Side-chain changes in a minibinder against a Cep192/Spd-2-like domain

The binder covered a patch of β-strands and adjoining loops on a Cep192/Spd-2-like domain-containing protein from an Acidobacteriota bacterium. This surface offered exposed backbone along a strand edge, with hydrophobic, polar and charged side chains close by.

Target sequence: MRTGTVTLNDNAPNTPQRISLSGSGVSTSTTGPAVSLSPSSLSFGNQAVRTTSAVHFVTLTNTGHATLTFSGSFLISGDFAFGGLGTCGSSVAAGGTCGSSVAVGASCTISVKFTPTATGARTGVVTLNDNAPNTPQKITLSGAGT

Starting binder, 65 residues: SERYQLLLPDGKPLNIIATMEDGKITLKIDRPEGVSDEEIARVAVKAILIEYPDISEEDITLEIN

Co-folded model of the target and the binder:
């Protein structure tokens, strides 16, 4: 409840937490969404420069107790791009990323492709923003241009 | 500089080149067809502030071409 000045040590990652804000917060950690990523990193291996890899996928599962809602577009960096075959966020037909949600226990996919612009190691990150306590979540990306 | 992409609500990609200098960020963006500068600015700034939480909105300059 307390805004930017409230520090919740029981808000540590991987720790069950209870948030009480002016007596109204209740035990939101048992009622909130939770993001599980499988895997949390993608390796594309070697890819010829200026050619595009096959699409790789990350499965996002809502392992929490409330609807997971994405708070804007997913961001991807480096020589990586969204592959157009994912079902999370902007992969929802006509709805775009801001209207997407994931029901309790449900899963969706995030698709990524790699087009190296130079030889050697290339890295990137997908950043997800949502209403889960551990937002933003990151997916690390790696590959090499040849 | 850093290269980023996000997807707009209609699924169109927005490609961004971010250059950081002296605590300020310049975002160079090629306008997708049919997308207003206001929507581009809103979506891009929100995403970049999440990526760079120590930067404020007033330190971001957009160059939409």
């Amino acid at each position: 409840m307390r805004t930017g000045t409230v520090t919740l040590n029981d808000n540590a990652p991987n720790t069950p937490q209870r948030i009480s804000l002016s007596g109204s917060g209740v035990s939101t950690s048992t009622t909130g969404p939770a993001v599980s990523l499988s895997p949390s990193s993608l390796s594309f291996g070697n890819q010829a420069v200026r050619t595009t890899s096959a699409v790789h996928f990350v499965t996002l599962t809502n392992t929490g107790h409330a609807t997971l809602t994405f708070s804007g577009s997913f961001l991807i960096s480096g020589d990586f791009a969204f592959g157009g075959l994912g079902t999370c966020g902007s992969s929802v037909a006509a709805g775009g990323t801001c209207g997407s949600s994931v029901a309790v226990g449900a899963s969706c996919t995030i698709s990524v492709k790699f087009t190296p612009t130079a030889t050697g190691a290339r890295t990137g990150v997908v950043t997800l923003n949502d209403n889960a306590p551990n937002t933003p979540q990151k997916i690390t990306l790696s590959g090499a241009g040849t | 500089s850093e290269r980023y992409q996000l997807l707009l609500p209609d699924g169109k990609p927005l490609n961004i080149i971010a250059t950081m200098e002296d605590g300020k960020i310049t975002l160079k963006i090629d306008r997708p067809e049919g997308v207003s500068d206001e929507e581009i600015a809103r979506v891009a700034v929100k995403a970049i502030l999440i990526e760079y939480p120590d930067i404020s909105e007033e330190d971001i300059t957009l160059e939409i071409n």

At the outset, binder residues R3 to L7 in the first strand ran along the target from D79 to S73. From the binder's first helix, K46 hydrogen-bonded to the backbone of target S71, I50 rested on N129 and P136, and A47 and E51 lay against L75. Nothing was measured in the laboratory: the structures were predicted, and each effect was judged from the computed interface. Every step altered the binder and was compared with the current lead, initially the starting design.

Step 1. E51S ranked far worse. Binder E51 had lain against target L75, hydrogen-bonded to T127 and formed a salt bridge with K138. Serine, short and uncharged, only grazed L75 and T127, and binder L7 also lost touch with target S90. The site appeared to need glutamate's reach, its charge or both.

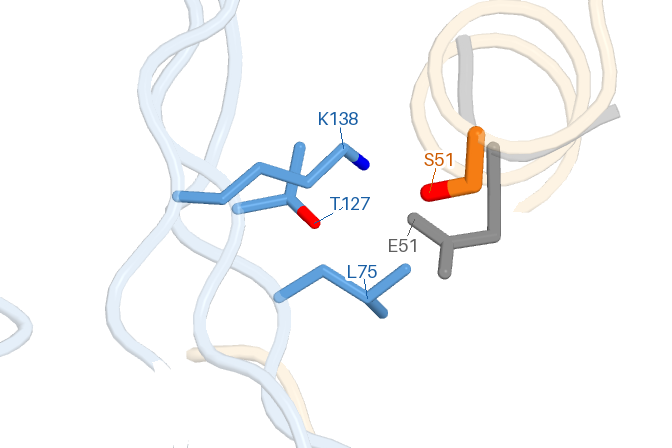
E51S beside target L75, T127 and K138, with the old side chain gray, the new one orange and target residues blue. In every panel, a dashed line is a polar contact in that particular model; a bond that most other predictions lack is treated as absent in the text.

Step 2. K46M/E51S also ranked far worse, and the model could not place the binder reliably. Methionine lacks the amino group with which lysine could hydrogen-bond to the backbone of target S71. Since E51S was already damaging alone, the cost of K46M remained unknown.

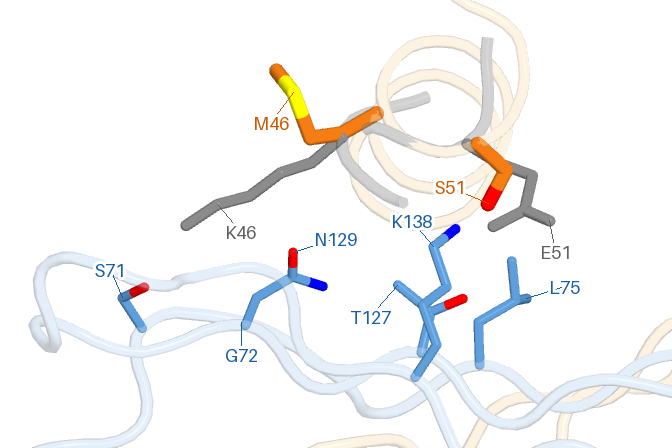
K46M/E51S with target S71, G72, L75, T127, N129 and K138.

Step 3. P13L ranked better and became the current lead. In the binder's second strand, proline had made no consistent contact, whereas leucine just reached target F82. Binder L7 exchanged a backbone hydrogen bond to target S73 for backbone pairing with F74, and settled against that residue too. Proline has no backbone NH and often disturbs strands, so its removal may have helped the neighboring strand sit better.

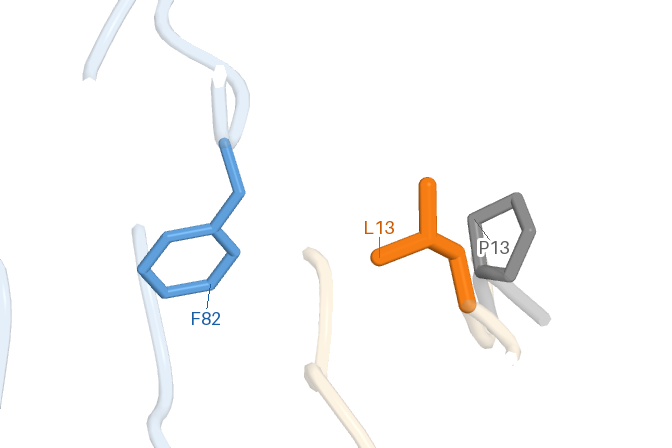
P13L near target F82.

Step 4. With R3K/P32V the design ranked better again, and both changes were kept. Binder K3, like the arginine before it, paired with the backbone of target G78 and formed a salt bridge with D79. Loop position 32 stayed clear of the target. The contacts did not explain the gain, and neither change could be credited separately.

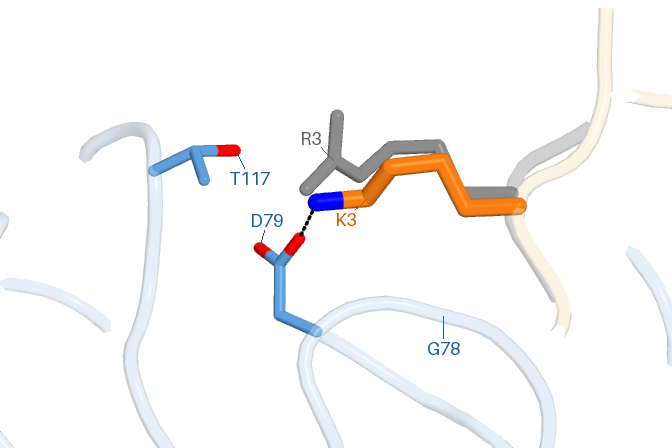
R3K with target G78, D79 and T117.

Step 5. L7K/Y52F ranked worse. Binder K7 preserved leucine's backbone pairing with target F74 and its contact with F74 and F82, and added a hydrogen bond to the backbone of C88. Loop residue 52 had no lasting contact in either form. Placing a charge in these largely nonpolar surroundings may have cost more than the new bond repaid, although Y52F could have contributed.

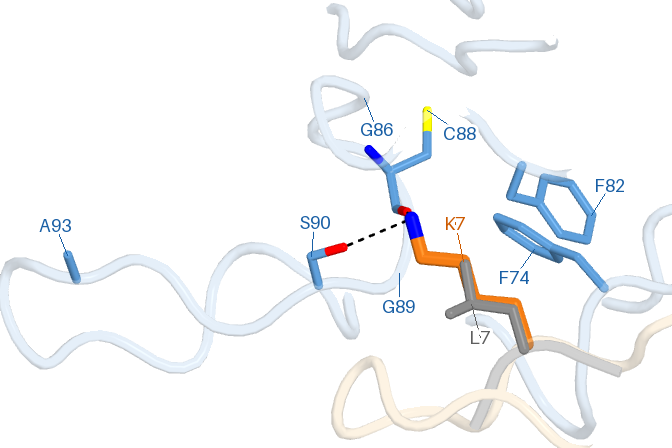
L7K among target F74, F82, C88 and neighboring residues.

Step 6. The pair Y4L/L7Q likewise ranked worse. Binder Y4 had covered target L75 and S77, but leucine reached only S77. Binder Q7 kept the backbone pairing and bonded to the backbone of target C88, yet no longer nestled against F74. Either loss of nonpolar contact could have accounted for the decline.

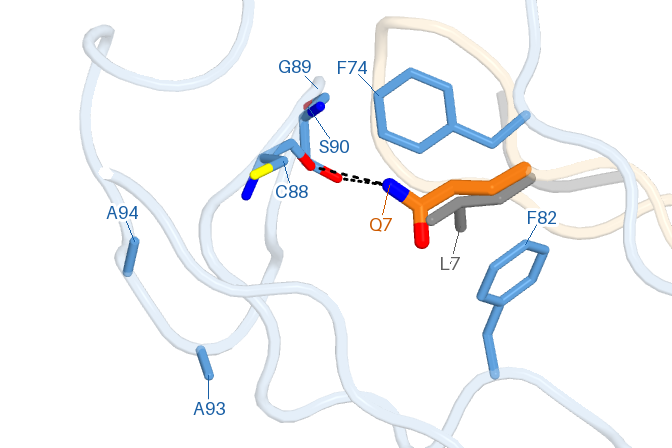
L7Q among target F74, F82, C88 and neighboring residues.

Step 7. A18L/V43A/A44S ranked better, and all three changes passed into the current lead. Binder position 43, in the first helix, brushed target S73 as either valine or alanine. Its helical neighbor 44 and second-strand position 18 made no persistent contact. These contacts offered no explanation; an indirect effect on how the helix and sheet fitted together was possible.

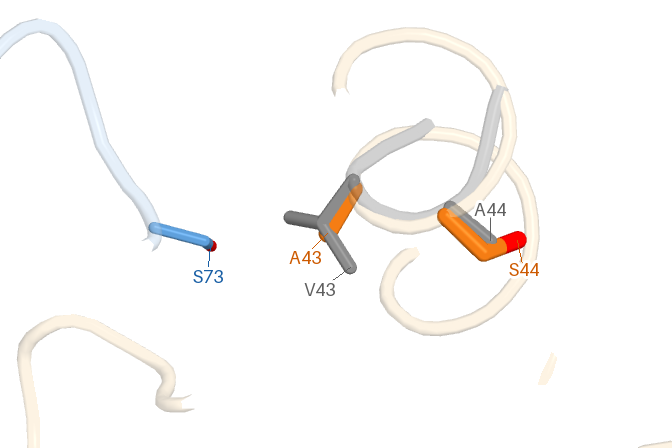
V43A and A44S near target S73.

Step 8. K3L/L8Y/L13S ranked far worse, leaving no dependable model of the complex. Leucine at binder position 3 could not replace the salt bridge to target D79. Tyrosine added bulk where binder L8 had skimmed target S73, and serine removed the nonpolar side chain near target F82. Any of these might have unsettled the binder.

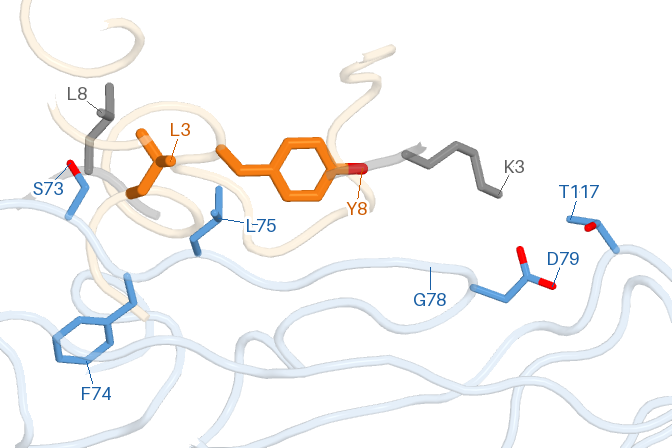
K3L and L8Y near target S73, L75, G78 and D79, with the variant laid onto the earlier design's pose.

Step 9. D10E/E51D gave a design that ranked worse. Binder D51 retained the hydrogen bond to target T127 and the salt bridge to K138, but lost contact with L75. In the binder's loop, E10 gave up a faint contact with target V92. Glutamate's extra methylene probably mattered at position 51 in addition to its charge, though this step did not isolate it.

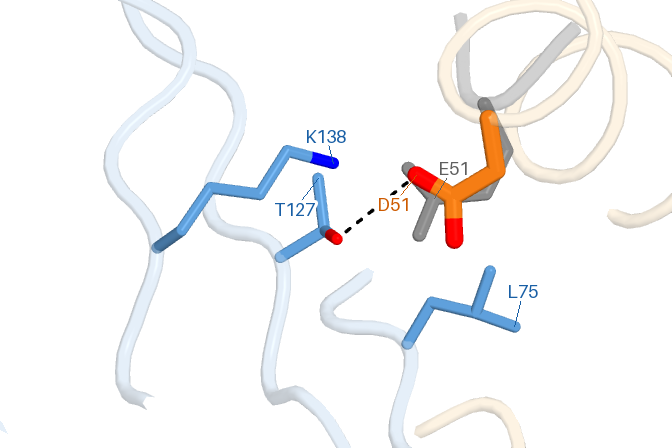
E51D with target L75, T127 and K138.

Step 10. Y4L/L7R ranked worse than the current lead. This time binder L4 touched both target L75 and S77. Binder R7 stayed with target F74 and F82 but missed A93 and A94, which L7 reached in the current lead. Elsewhere, binder D10 gained a backbone hydrogen bond to target S91, and binder P9 left target G72. Arginine's charge may have suited the site poorly, but the smaller residue at position 4 was also a candidate.

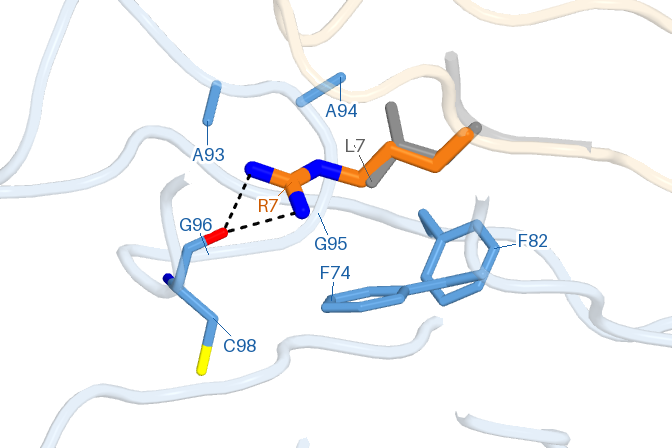
L7R with target F74, F82, A93, A94 and neighboring residues.

Step 11. After L7Y/D10N/A47L the design ranked far worse, and its position on the target became uncertain. Tyrosine needed more room than binder L7 beside target F74 and F82, as did leucine where binder A47 had lightly met target L75. Crowding was plausible at either site, while D10N removed a charge near target V92. The effects could not be separated.

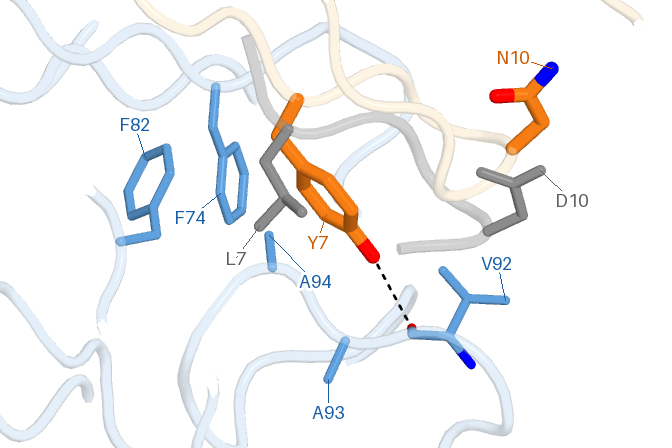
L7Y and D10N near target F74, F82, V92, A93 and A94.

Step 12. L7M ranked about the same, so leucine stayed. Binder M7 kept the pairing with target F74 and the contacts with F74 and F82, and added a backbone hydrogen bond to S73. Contact with target A93 and A94 lapsed, as did that of binder P9 with target G72, so these appeared dispensable. A flexible nonpolar side chain seemed sufficient beside the phenylalanines.

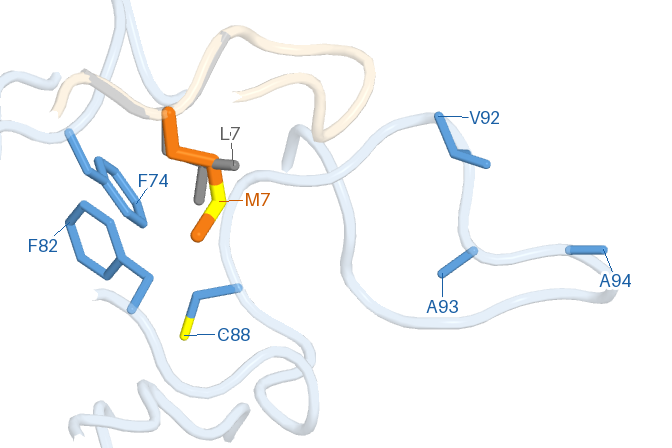
L7M with target F74, F82, A93, A94 and neighboring residues.

Step 13. K3S/G11W ranked far worse. Binder S3 still paired with the backbone of target G78, but the salt bridge to D79 disappeared. In the second strand, binder G11 had grazed target V92 and A93, whereas tryptophan met G99. The missing charge was one likely cause; another was the replacement of glycine, which permits backbone angles that other residues resist.

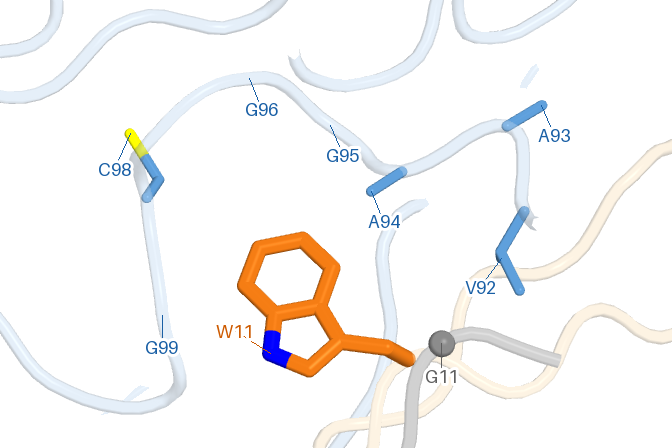
G11W near target V92, A93, G99 and neighboring residues.

Step 14. The combination L7Q/D10P/G11H ranked far worse as well. Binder Q7 held target F74 and F82 and bonded to the backbone of C88, but missed A93 and A94. Binder P10 skimmed target G89 to S91, H11 leaned on S90, and P9 left G72. Proline and the loss of glycine may have reshaped the binder's turn, adding to any cost of a polar residue at position 7.

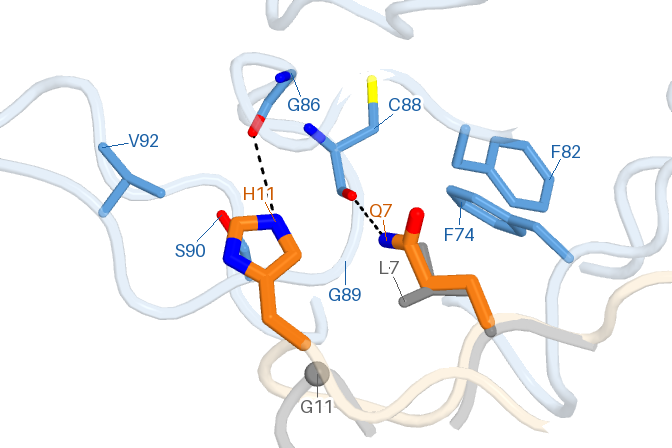
L7Q and G11H with target F74, F82, C88, S90 and neighboring residues.

Step 15. Q5V/D10M/E51Y ranked far worse and yielded no trustworthy binding arrangement. Binder Q5 had paired with target I76, touched A81 and hydrogen-bonded to the backbone of F82, a bond that valine's side chain cannot make. Tyrosine at position 51 could not form the salt bridge with target K138, and D10M removed a loop charge. No single change could be blamed.

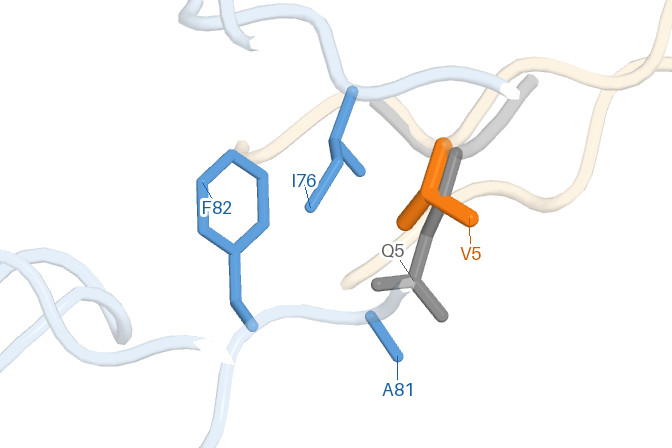
Q5V with target I76, A81 and F82.

Step 16. With Y4I/L6H the design ranked far worse, and again the model found no convincing placement. Binder Y4 and L6 had flanked target L75, while touching S77 and S73 respectively. Isoleucine removed the broad ring and histidine introduced polarity, so together they may have spoiled the nonpolar cover over L75.

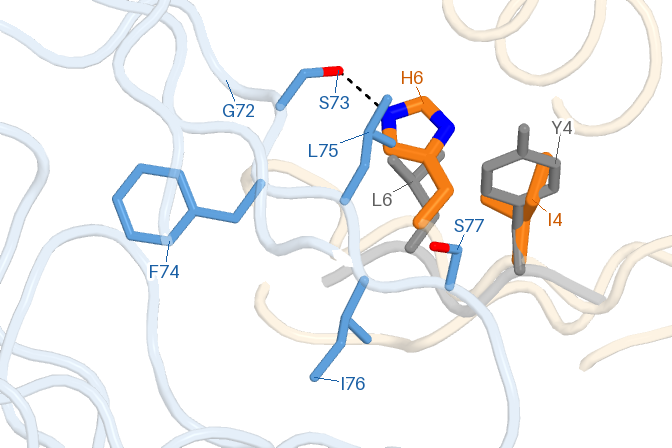
Y4I/L6H along target G72 to S77.

Step 17. Q5N alone ranked far worse. Binder N5 maintained backbone pairing with target I76 but lost the contact with A81 and the hydrogen bond to the F82 backbone. The salt bridge from binder K3 to target D79 also vanished. Asparagine carries the same amide as glutamine on a chain one methylene shorter, so reach was the likely deciding factor.

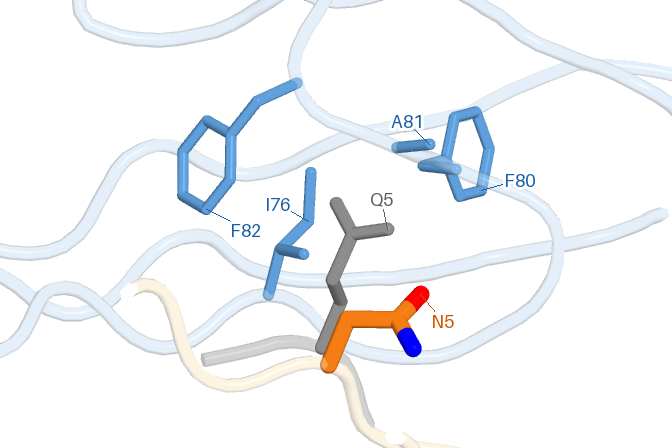
Q5N with target I76, F80, A81 and F82.

Step 18. Y4W ranked far worse. At this first-strand position of the binder, tryptophan lay against target L75 and S77 just as tyrosine had, so the contacts did not account for the drop. The larger ring may have fitted less well, but in any case aromatic character alone was not enough.

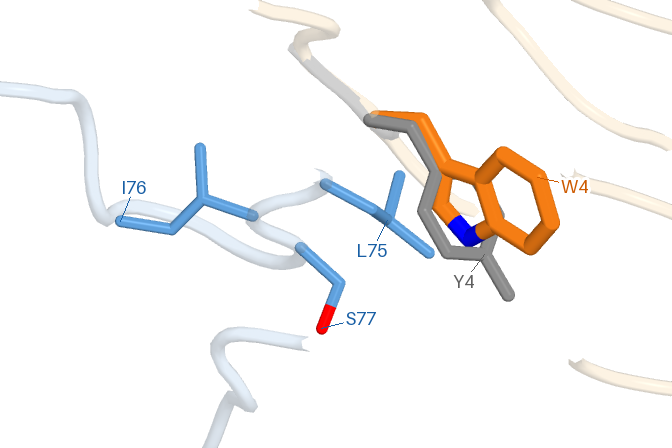
Y4W with target L75, I76 and S77.

The best design overall was the lead from step 7, carrying R3K/P13L/A18L/P32V/V43A/A44S. It ranked far better than the start, and its interface was predicted with confidence.

Final binder: SEKYQLLLPDGKLLNIILTMEDGKITLKIDRVEGVSDEEIARASVKAILIEYPDISEEDITLEIN

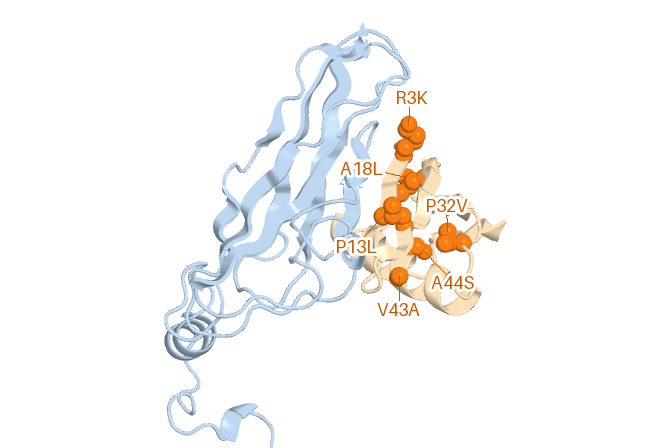
The final complex, with the target pale blue, the binder pale orange and the side chains that differ from the start as orange spheres.

The predictions favored a binder whose first strand paired with the backbone of target F74, I76 and G78. Along that strand they favored lysine or arginine at position 3 facing target D79, tyrosine at 4 and leucine at 6 around L75, glutamine at 5 reaching the F82 backbone, and leucine or methionine at 7 against F74 and F82. In the helix they favored glutamate at 51, spanning target L75, T127 and K138. Binder K46 and I50 retained their contacts, although neither was tested alone.

The clearest changes to avoid were serine at binder position 51, asparagine at 5 and tryptophan at 4. Designs with polar or charged residues at 7, no positive charge at 3, or no glycine at 11 also ranked worse, but always in the company of other changes. The predicted gains came from preserving the main contacts while adjusting mostly peripheral residues, with leucine in place of proline at 13 the only gain traced to a single change.